# Side-chain recognition between a minibinder and a TfoX N-terminal domain-containing protein

The target was a TfoX N-terminal domain-containing protein from Bacteria candidate phyla.

Target sequence: MKKTSTLTLLEELCCKLSIIVKYDKFFGKGGYCRLRDKSYFIINERLSTDAKEQIFIKEMSTFDVQNLSLPSKLKELFEKKCS

Starting minibinder sequence: SPQLRRETREFMSNSSSYTRSVVKEHGDSDEDFYLFARSVVQEKMFDAPSAEQRAAPAAEIIGVMKRNGMI

Here is the predicted structure of the unmutated complex.
Amino acid sequence: MKKTSTLTLLEELCCKLSIIVKYDKFFGKGGYCRLRDKSYFIINERLSTDAKEQIFIKEMSTFDVQNLSLPSKLKELFEKKCS
Amino acid sequence: SPQLRRETREFMSNSSSYTRSVVKEHGDSDEDFYLFARSVVQEKMFDAPSAEQRAAPAAEIIGVMKRNGMI
């Protein structure tokens, strides 16, 4: 598995934004949530790589700071996302 | 609102004893907890459009949060 995959880039962006990514097993897809003063992505580890990526992209496309220090690949993904 | 009270009652009546104990331990009102569950569970982590359907996923997400030290 390549370290520079789209999923890896999304995880690294979360780290830069101080968003804690948690992978666990549950019946569901996952999503973004805030608990007290911390932000999390909780993602079903059983999802395919593509399904995991779509969860990040859908949520992060609405963030105010998403264009800050973004790799070109992520900029394209956020701009091409259908609403 | 009458609708929120009905949805909250439906959610709580379908919720596990585990979920009920967590709500009571944290001192949140049933309505505040239901609004949290609705915002997290409905479309983001599960496909659970009704208050009844949100009860089991909410219990599961509480479990995930405890396992990961989030609460």
């Amino acid at each position: 598995m390549k370290k520079t995959s789209t999923l890896t880039l999304l995880e690294e962006l979360c780290c830069k934004l101080s968003i804690i990514v948690k992978y666990d097993k549950f019946f569901g897809k996952g999503g973004y949530c805030r608990l007290r003063d911390k932000s999390y992505f909780i993602i079903n580890e059983r999802l395919s790589t593509d399904a995991k990526e779509q969860i990040f992209i859908k949520e992060m496309s609405t963030f105010d700071v998403q264009n800050l220090s973004l790799p070109s690949k992520l900029k394209e993904l956020f701009e091409k996302k259908c609403s | 609102s009458p609708q929120l009270r009905r949805e909250t009652r439906e959610f709580m009546s379908n919720s596990s004893s585990y979920t009920r104990s967590v709500v009571k331990e944290h001192g949140d009102s049933d309505e505040d907890f239901y609004l949290f569950a609705r915002s997290v569970v409905q479309e983001k982590m599960f496909d659970a459009p009704s208050a009844e359907q949100r009860a089991a996923p909410a219990a599961e997400i509480i479990g995930v949060m405890k396992r990961n030290g989030m609460i």

All structures and binding outcomes described here were computed predictions, not measurements.

## Binder loops and helix 3

The first mutation, Pro49Met, appeared highly detrimental to predicted binding. Pro49 lay in a binder loop with no lasting target contact, yet the methionine variant could not be placed reliably on the target. Proline restricts the backbone, so it may have helped to shape the binder from outside the interface. The starting design remained the baseline.

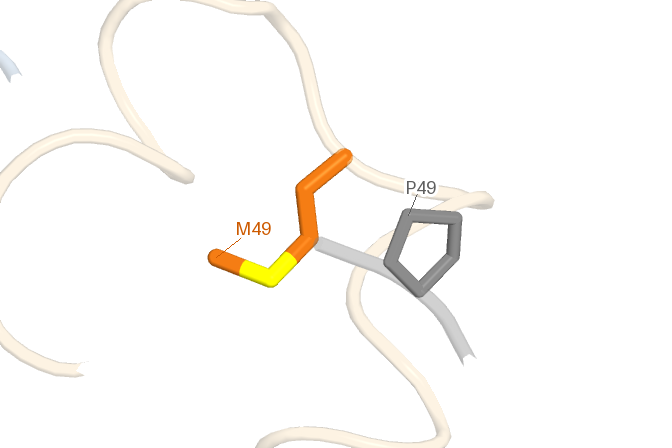
Pro49Met laid onto the earlier pose, with the old side chain gray and the new one orange; target residues, blue in other close-ups, were too distant to draw. In every panel, a dashed line is a polar contact in that particular model; only those that persist from model to model count as bonds in the text.

When Asp28Ile was introduced into the baseline, modeled binding improved. In another binder loop, Asp28 had made no stable contact, whereas Ile28 grazed the target's Leu35 and Arg36. The binder also shifted: its His26 gained a backbone hydrogen bond to target Arg36, its Val40 packed against target Ile42, and its Gln42 formed a main-chain hydrogen bond with the backbone of target Phe27. The benefit may have owed more to this repositioning than to the light touch of the isoleucine itself. The mutation was carried forward.

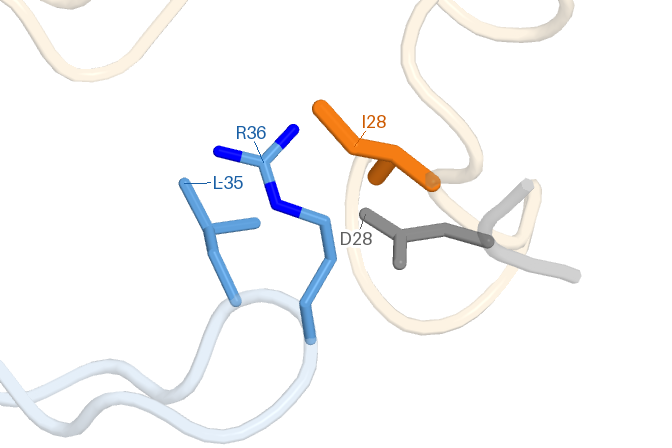
Asp28Ile beside target Leu35 and Arg36, with the old binder laid onto the new pose.

For Phe36Ala, predicted affinity was higher. On binder helix 3, Phe36 had rested against Cys33, Leu35 and Ile42 in the target's strands, and alanine kept only the contact with Cys33. Lost contacts do not explain a gain, but the ring may have been too bulky for the helix to settle comfortably on this surface. Asp28Ile/Phe36Ala became the baseline.

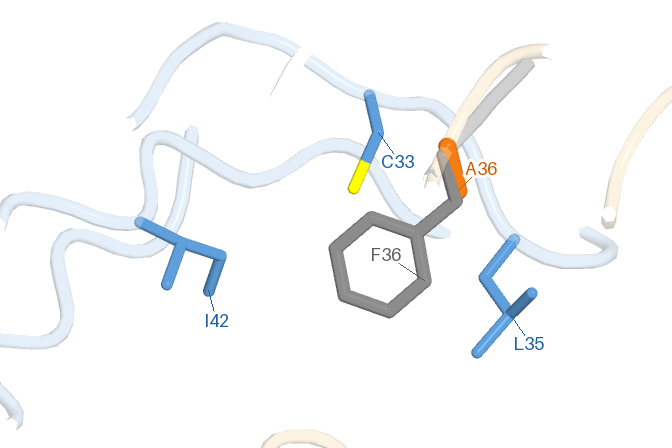
Phe36Ala with target Cys33, Leu35 and Ile42.

Under Pro49Met, now applied to the double mutant, computed affinity moved sharply downward. Neither residue held a steady contact with the target, but the binder's Met70 lost its backbone hydrogen bond to target Arg36. A large penalty in both backgrounds suggested an indirect, structural role for the proline, which was retained.

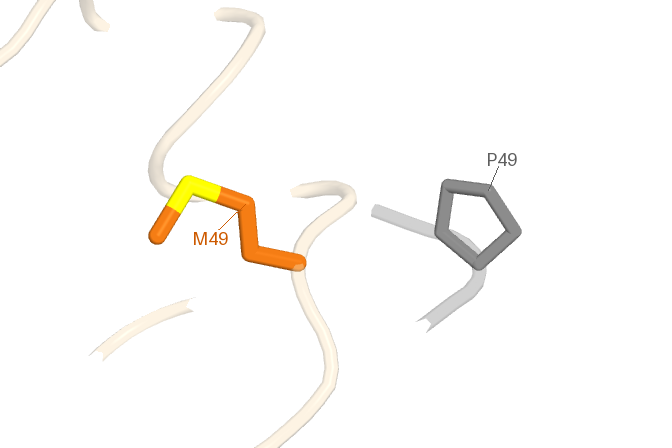
Pro49Met with the old binder laid onto the new pose and no target residue near enough to draw.

## Helix 4 and target residues Asp24 to Phe27

In the Pro57Arg variant, the binder's predicted hold on the target was weaker. Pro57, in helix 4, had no persistent partner. Arginine reached the target's Phe27, and the binder's Val41 also came to lie against that residue. These added contacts did not account for the decline, which might have reflected altered helix geometry or the cost of placing a charge by a nonpolar patch. The baseline was unchanged.

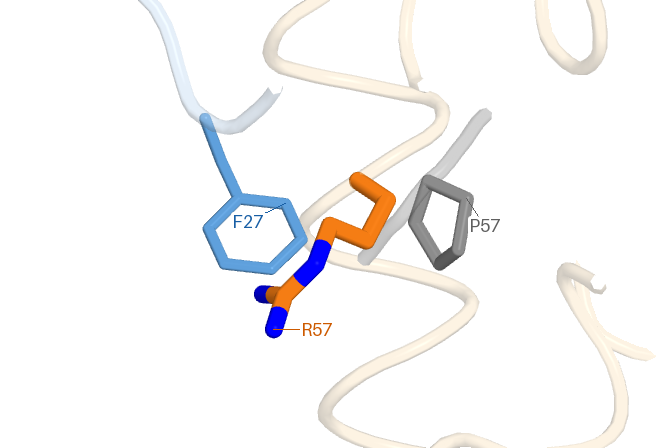
Pro57Arg with target Phe27.

What Arg67Glu produced was far weaker predicted binding. Farther along helix 4, Arg67 had formed a salt bridge with the target's Asp24 and a hydrogen bond to the backbone of its Lys25. With glutamate, no dependable binding arrangement emerged. The charge reversal probably removed both interactions and set one carboxylate against another, and the mutation was discarded.

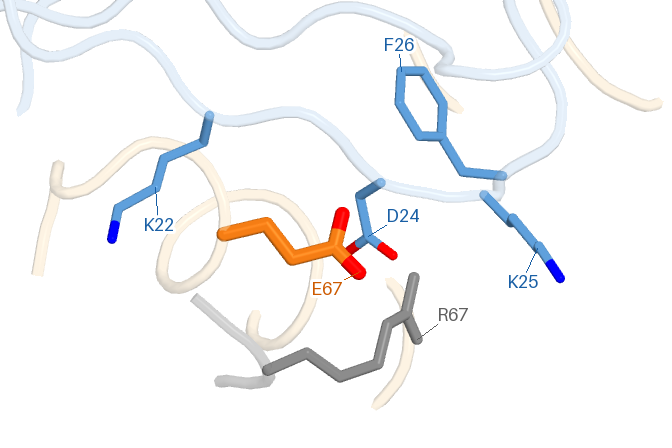
Arg67Glu laid onto the earlier pose, with target Lys22, Asp24, Lys25 and Phe26.

## The nonpolar surface around target Ile42

Val40Thr appeared strongly unfavorable for modeled binding. From binder helix 3, Val40 had packed against target Phe26, Cys33 and Ile42, while its backbone bonded to that of target Gly30. Threonine kept Phe26 and Ile42, lost Cys33, and moved the backbone bond to target Gly28. The two side chains are nearly the same size, so the likely cost was a hydroxyl replacing a methyl group in nonpolar surroundings. A new salt bridge between binder Asp32 and target Arg34 did not compensate, and valine stayed.

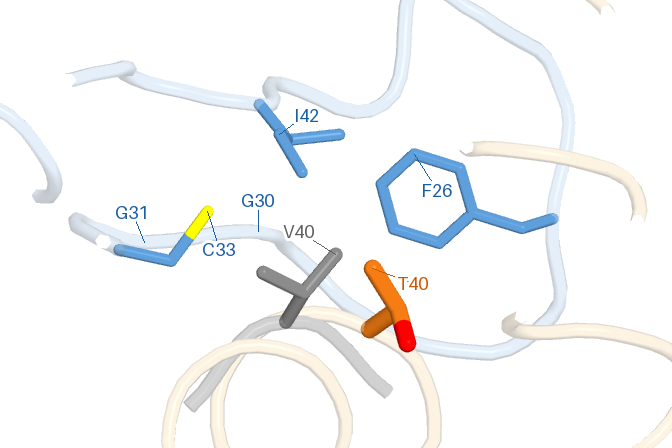
Val40Thr with target Phe26, Gly30, Gly31, Cys33 and Ile42.

When Met70Val was introduced into the baseline, predicted binding was greatly weakened. Met70, in the binder's C-terminal loop, had lain across target Leu35, Tyr40 and Ile42 and made a backbone hydrogen bond to target Arg36. Valine preserved that bond and the Tyr40 contact but reached neither Leu35 nor Ile42. Its short, branched side chain seemed unable to span the patch, and it was not adopted.

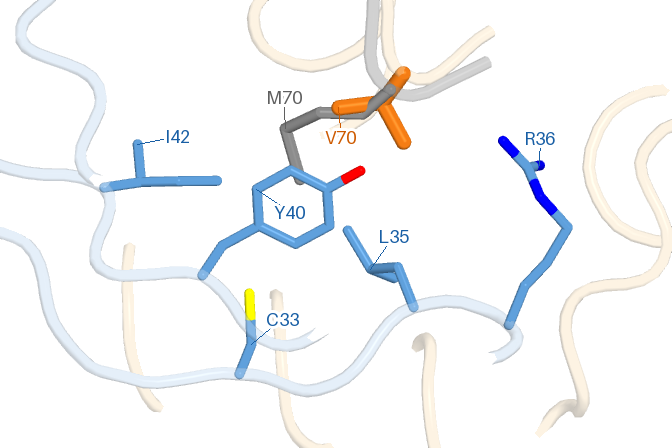
Met70Val with target Cys33, Leu35, Arg36, Tyr40 and Ile42.

## The target loop from Phe26 to Gly28

For Glu60Pro, expected affinity was severely compromised. Glu60, on binder helix 4, had packed against target Phe26 and Phe27 and formed a hydrogen bond to the Phe27 backbone. The proline variant had no well-defined position on the target. Besides removing the hydrogen-bonding side chain, proline may have distorted the helix, since it lacks a backbone amide hydrogen. The baseline stood.

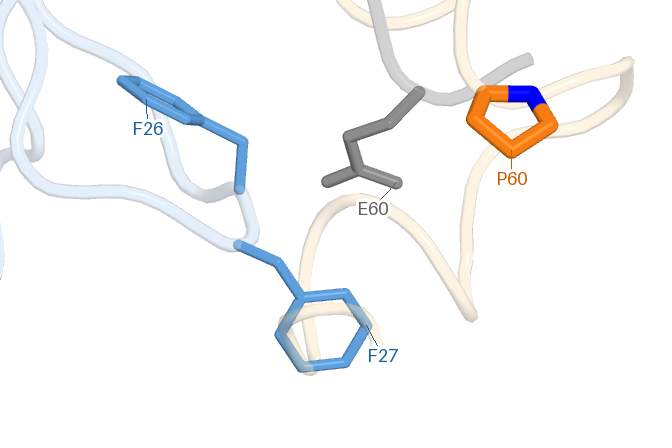
Glu60Pro laid onto the earlier pose, with target Phe26 and Phe27.

Under Glu60Lys, predicted affinity fell steeply, and the placement of the binder was again uncertain. Lysine is well tolerated in helices, but it cannot accept a hydrogen bond from a backbone amide as glutamate can. Its positive charge may also have been unwelcome beside this target loop. The mutation was set aside.

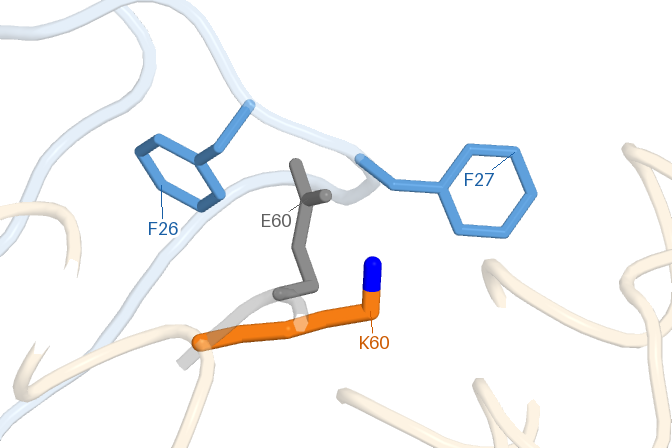
Glu60Lys with target Phe26 and Phe27.

In the Glu60Met variant, the binder's modeled hold was essentially unchanged. Methionine still packed against both target phenylalanines, though without the hydrogen bond. Binder Met45 gained contact with target Phe27, binder Ile28 moved from target Leu35 to Arg36, and binder Met70 also left Leu35. The hydrogen bond thus seemed dispensable when a flexible, nonpolar side chain covered the rings, so its loss alone was unlikely to explain the proline and lysine results. With no clear gain from this step, the baseline kept Glu60.

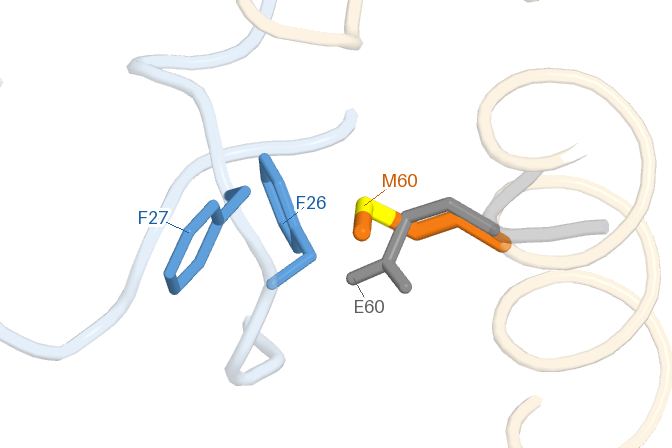
Glu60Met with target Phe26 and Phe27.

What Gln42Met produced was weaker computed binding. In the baseline, Gln42 sat in a binder loop and only brushed the target's Phe27 and Gly28. Methionine, of similar length, made no sustained contact with the target. The polar amide may have suited this peripheral position better, and glutamine was kept.

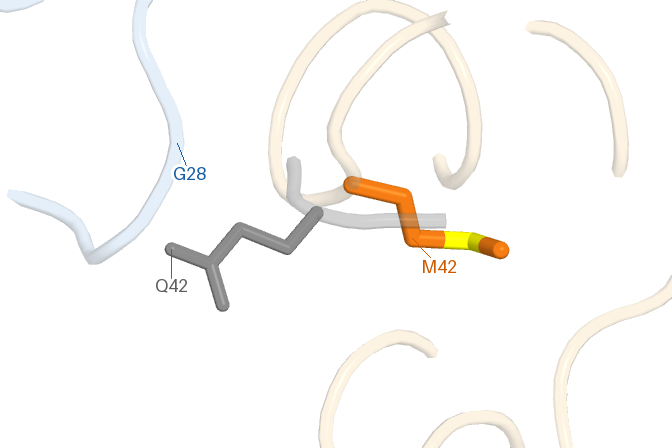
Gln42Met with target Gly28.

Gln42Ile appeared very damaging to predicted binding. Isoleucine likewise failed to engage the target, and the backbone hydrogen bond from binder Met70 to target Arg36 disappeared. Both nonpolar replacements therefore fared poorly, and branching next to the backbone may have added a strain on the loop. The faint contacts of Gln42 did not by themselves explain so large an effect. The baseline did not change.

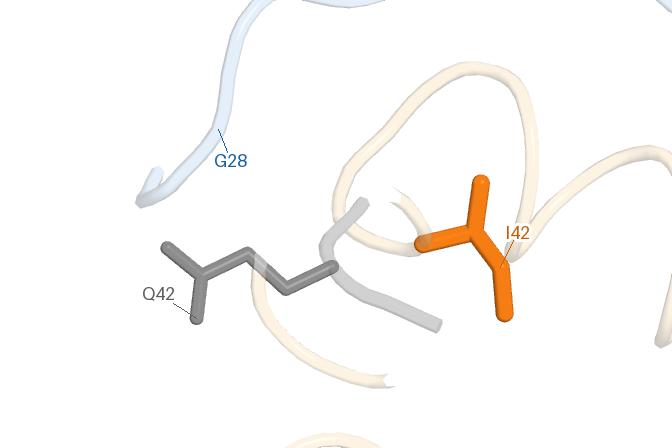
Gln42Ile with target Gly28.

## The binder's C-terminal loop and adjoining helix

When Met70Asn was introduced, modeled binding became much weaker, and no convincing complex was obtained. Asparagine is shorter than methionine and polar, so it was presumably a poor partner for the target's Leu35, Tyr40 and Ile42. Methionine remained in the baseline.

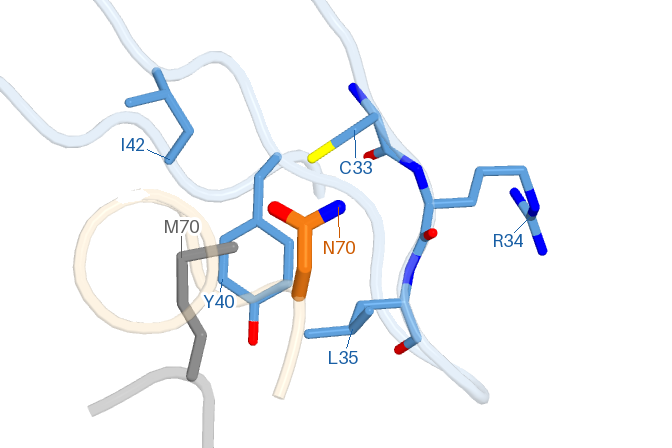
Met70Asn laid onto the earlier pose, with target Cys33, Arg34, Leu35, Tyr40 and Ile42.

For Met70Trp, predicted affinity was heavily reduced, and this variant too lacked a reliable bound position. Tryptophan offers ample nonpolar surface, but its rigid rings probably could not fit where methionine had lain. Together with valine and asparagine, it suggested that the site called for length, flexibility and nonpolar character at once. The mutation was not carried forward.

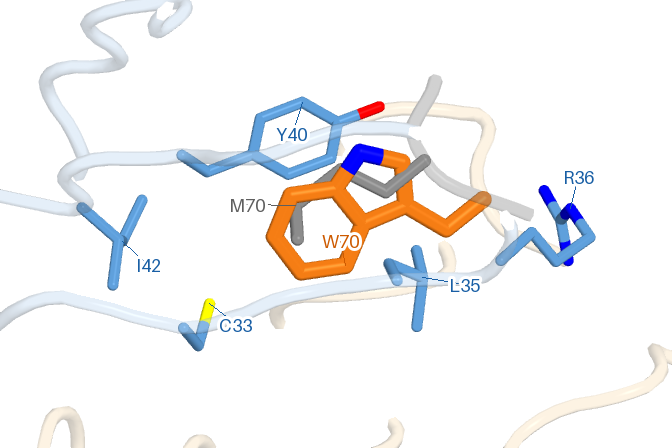
Met70Trp with target Cys33, Leu35, Arg36, Tyr40 and Ile42.

Under Ile61Leu, computed affinity moved upward. Ile61, on helix 4, had touched target Phe26 in the starting design, but it had no steady target contact in the baseline, and neither did leucine. Elsewhere, binder Val40 gained packing against target Gly31 and binder Ile28 against target Arg36, while Ile28 and binder Met70 both lost target Leu35. These exchanges gave no clear explanation, although leucine favors helices more than isoleucine does and may have adjusted the binder's internal packing. The mutation was kept.

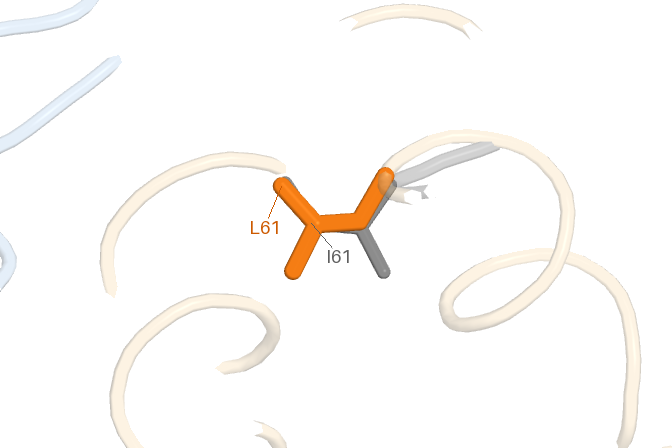
Ile61Leu, with no target residue near enough to draw.

## The interface as a whole

The best design of the series was Asp28Ile/Phe36Ala/Ile61Leu. It was predicted to bind far better than the starting design, and its interface was modeled with confidence.

Final sequence: SPQLRRETREFMSNSSSYTRSVVKEHGISDEDFYLAARSVVQEKMFDAPSAEQRAAPAAELIGVMKRNGMI

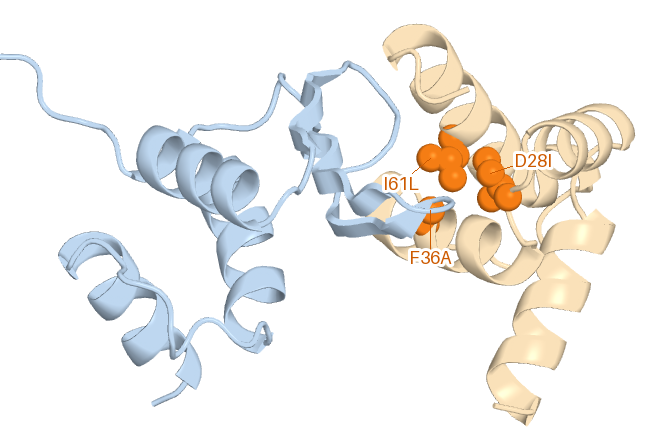
The final complex, with the target pale blue, the binder pale orange, and the side chains of binder Ile28, Ala36 and Leu61 as orange spheres.

The predictions favored nonpolar side chains of well-matched size over the target's strands. On the binder, this meant a small Ala36 against target Cys33, Val40 among target Phe26, Cys33 and Ile42, and a flexible Met70 over target Tyr40 and Ile42. Helix 4 supplied a positive Arg67 for target Asp24, while either glutamate or methionine served at position 60 against target Phe26 and Phe27. The binder's Val64 and Met65 added packing, and its His26, Ser39 and Asn68 added hydrogen bonds, although none of these was varied.

At binder positions with little or no direct contact, the models preferred Ile28, Gln42, Leu61 and the prolines at 49 and 57. They disfavored an aromatic ring at 36, a hydroxyl at 40, nonpolar replacements at 42, proline at 60, reversed charges at 60 or 67, and short, polar or bulky substitutes at 70. Predicted binding to this target seemed to depend more on how well each side chain fitted than on how many residues it touched.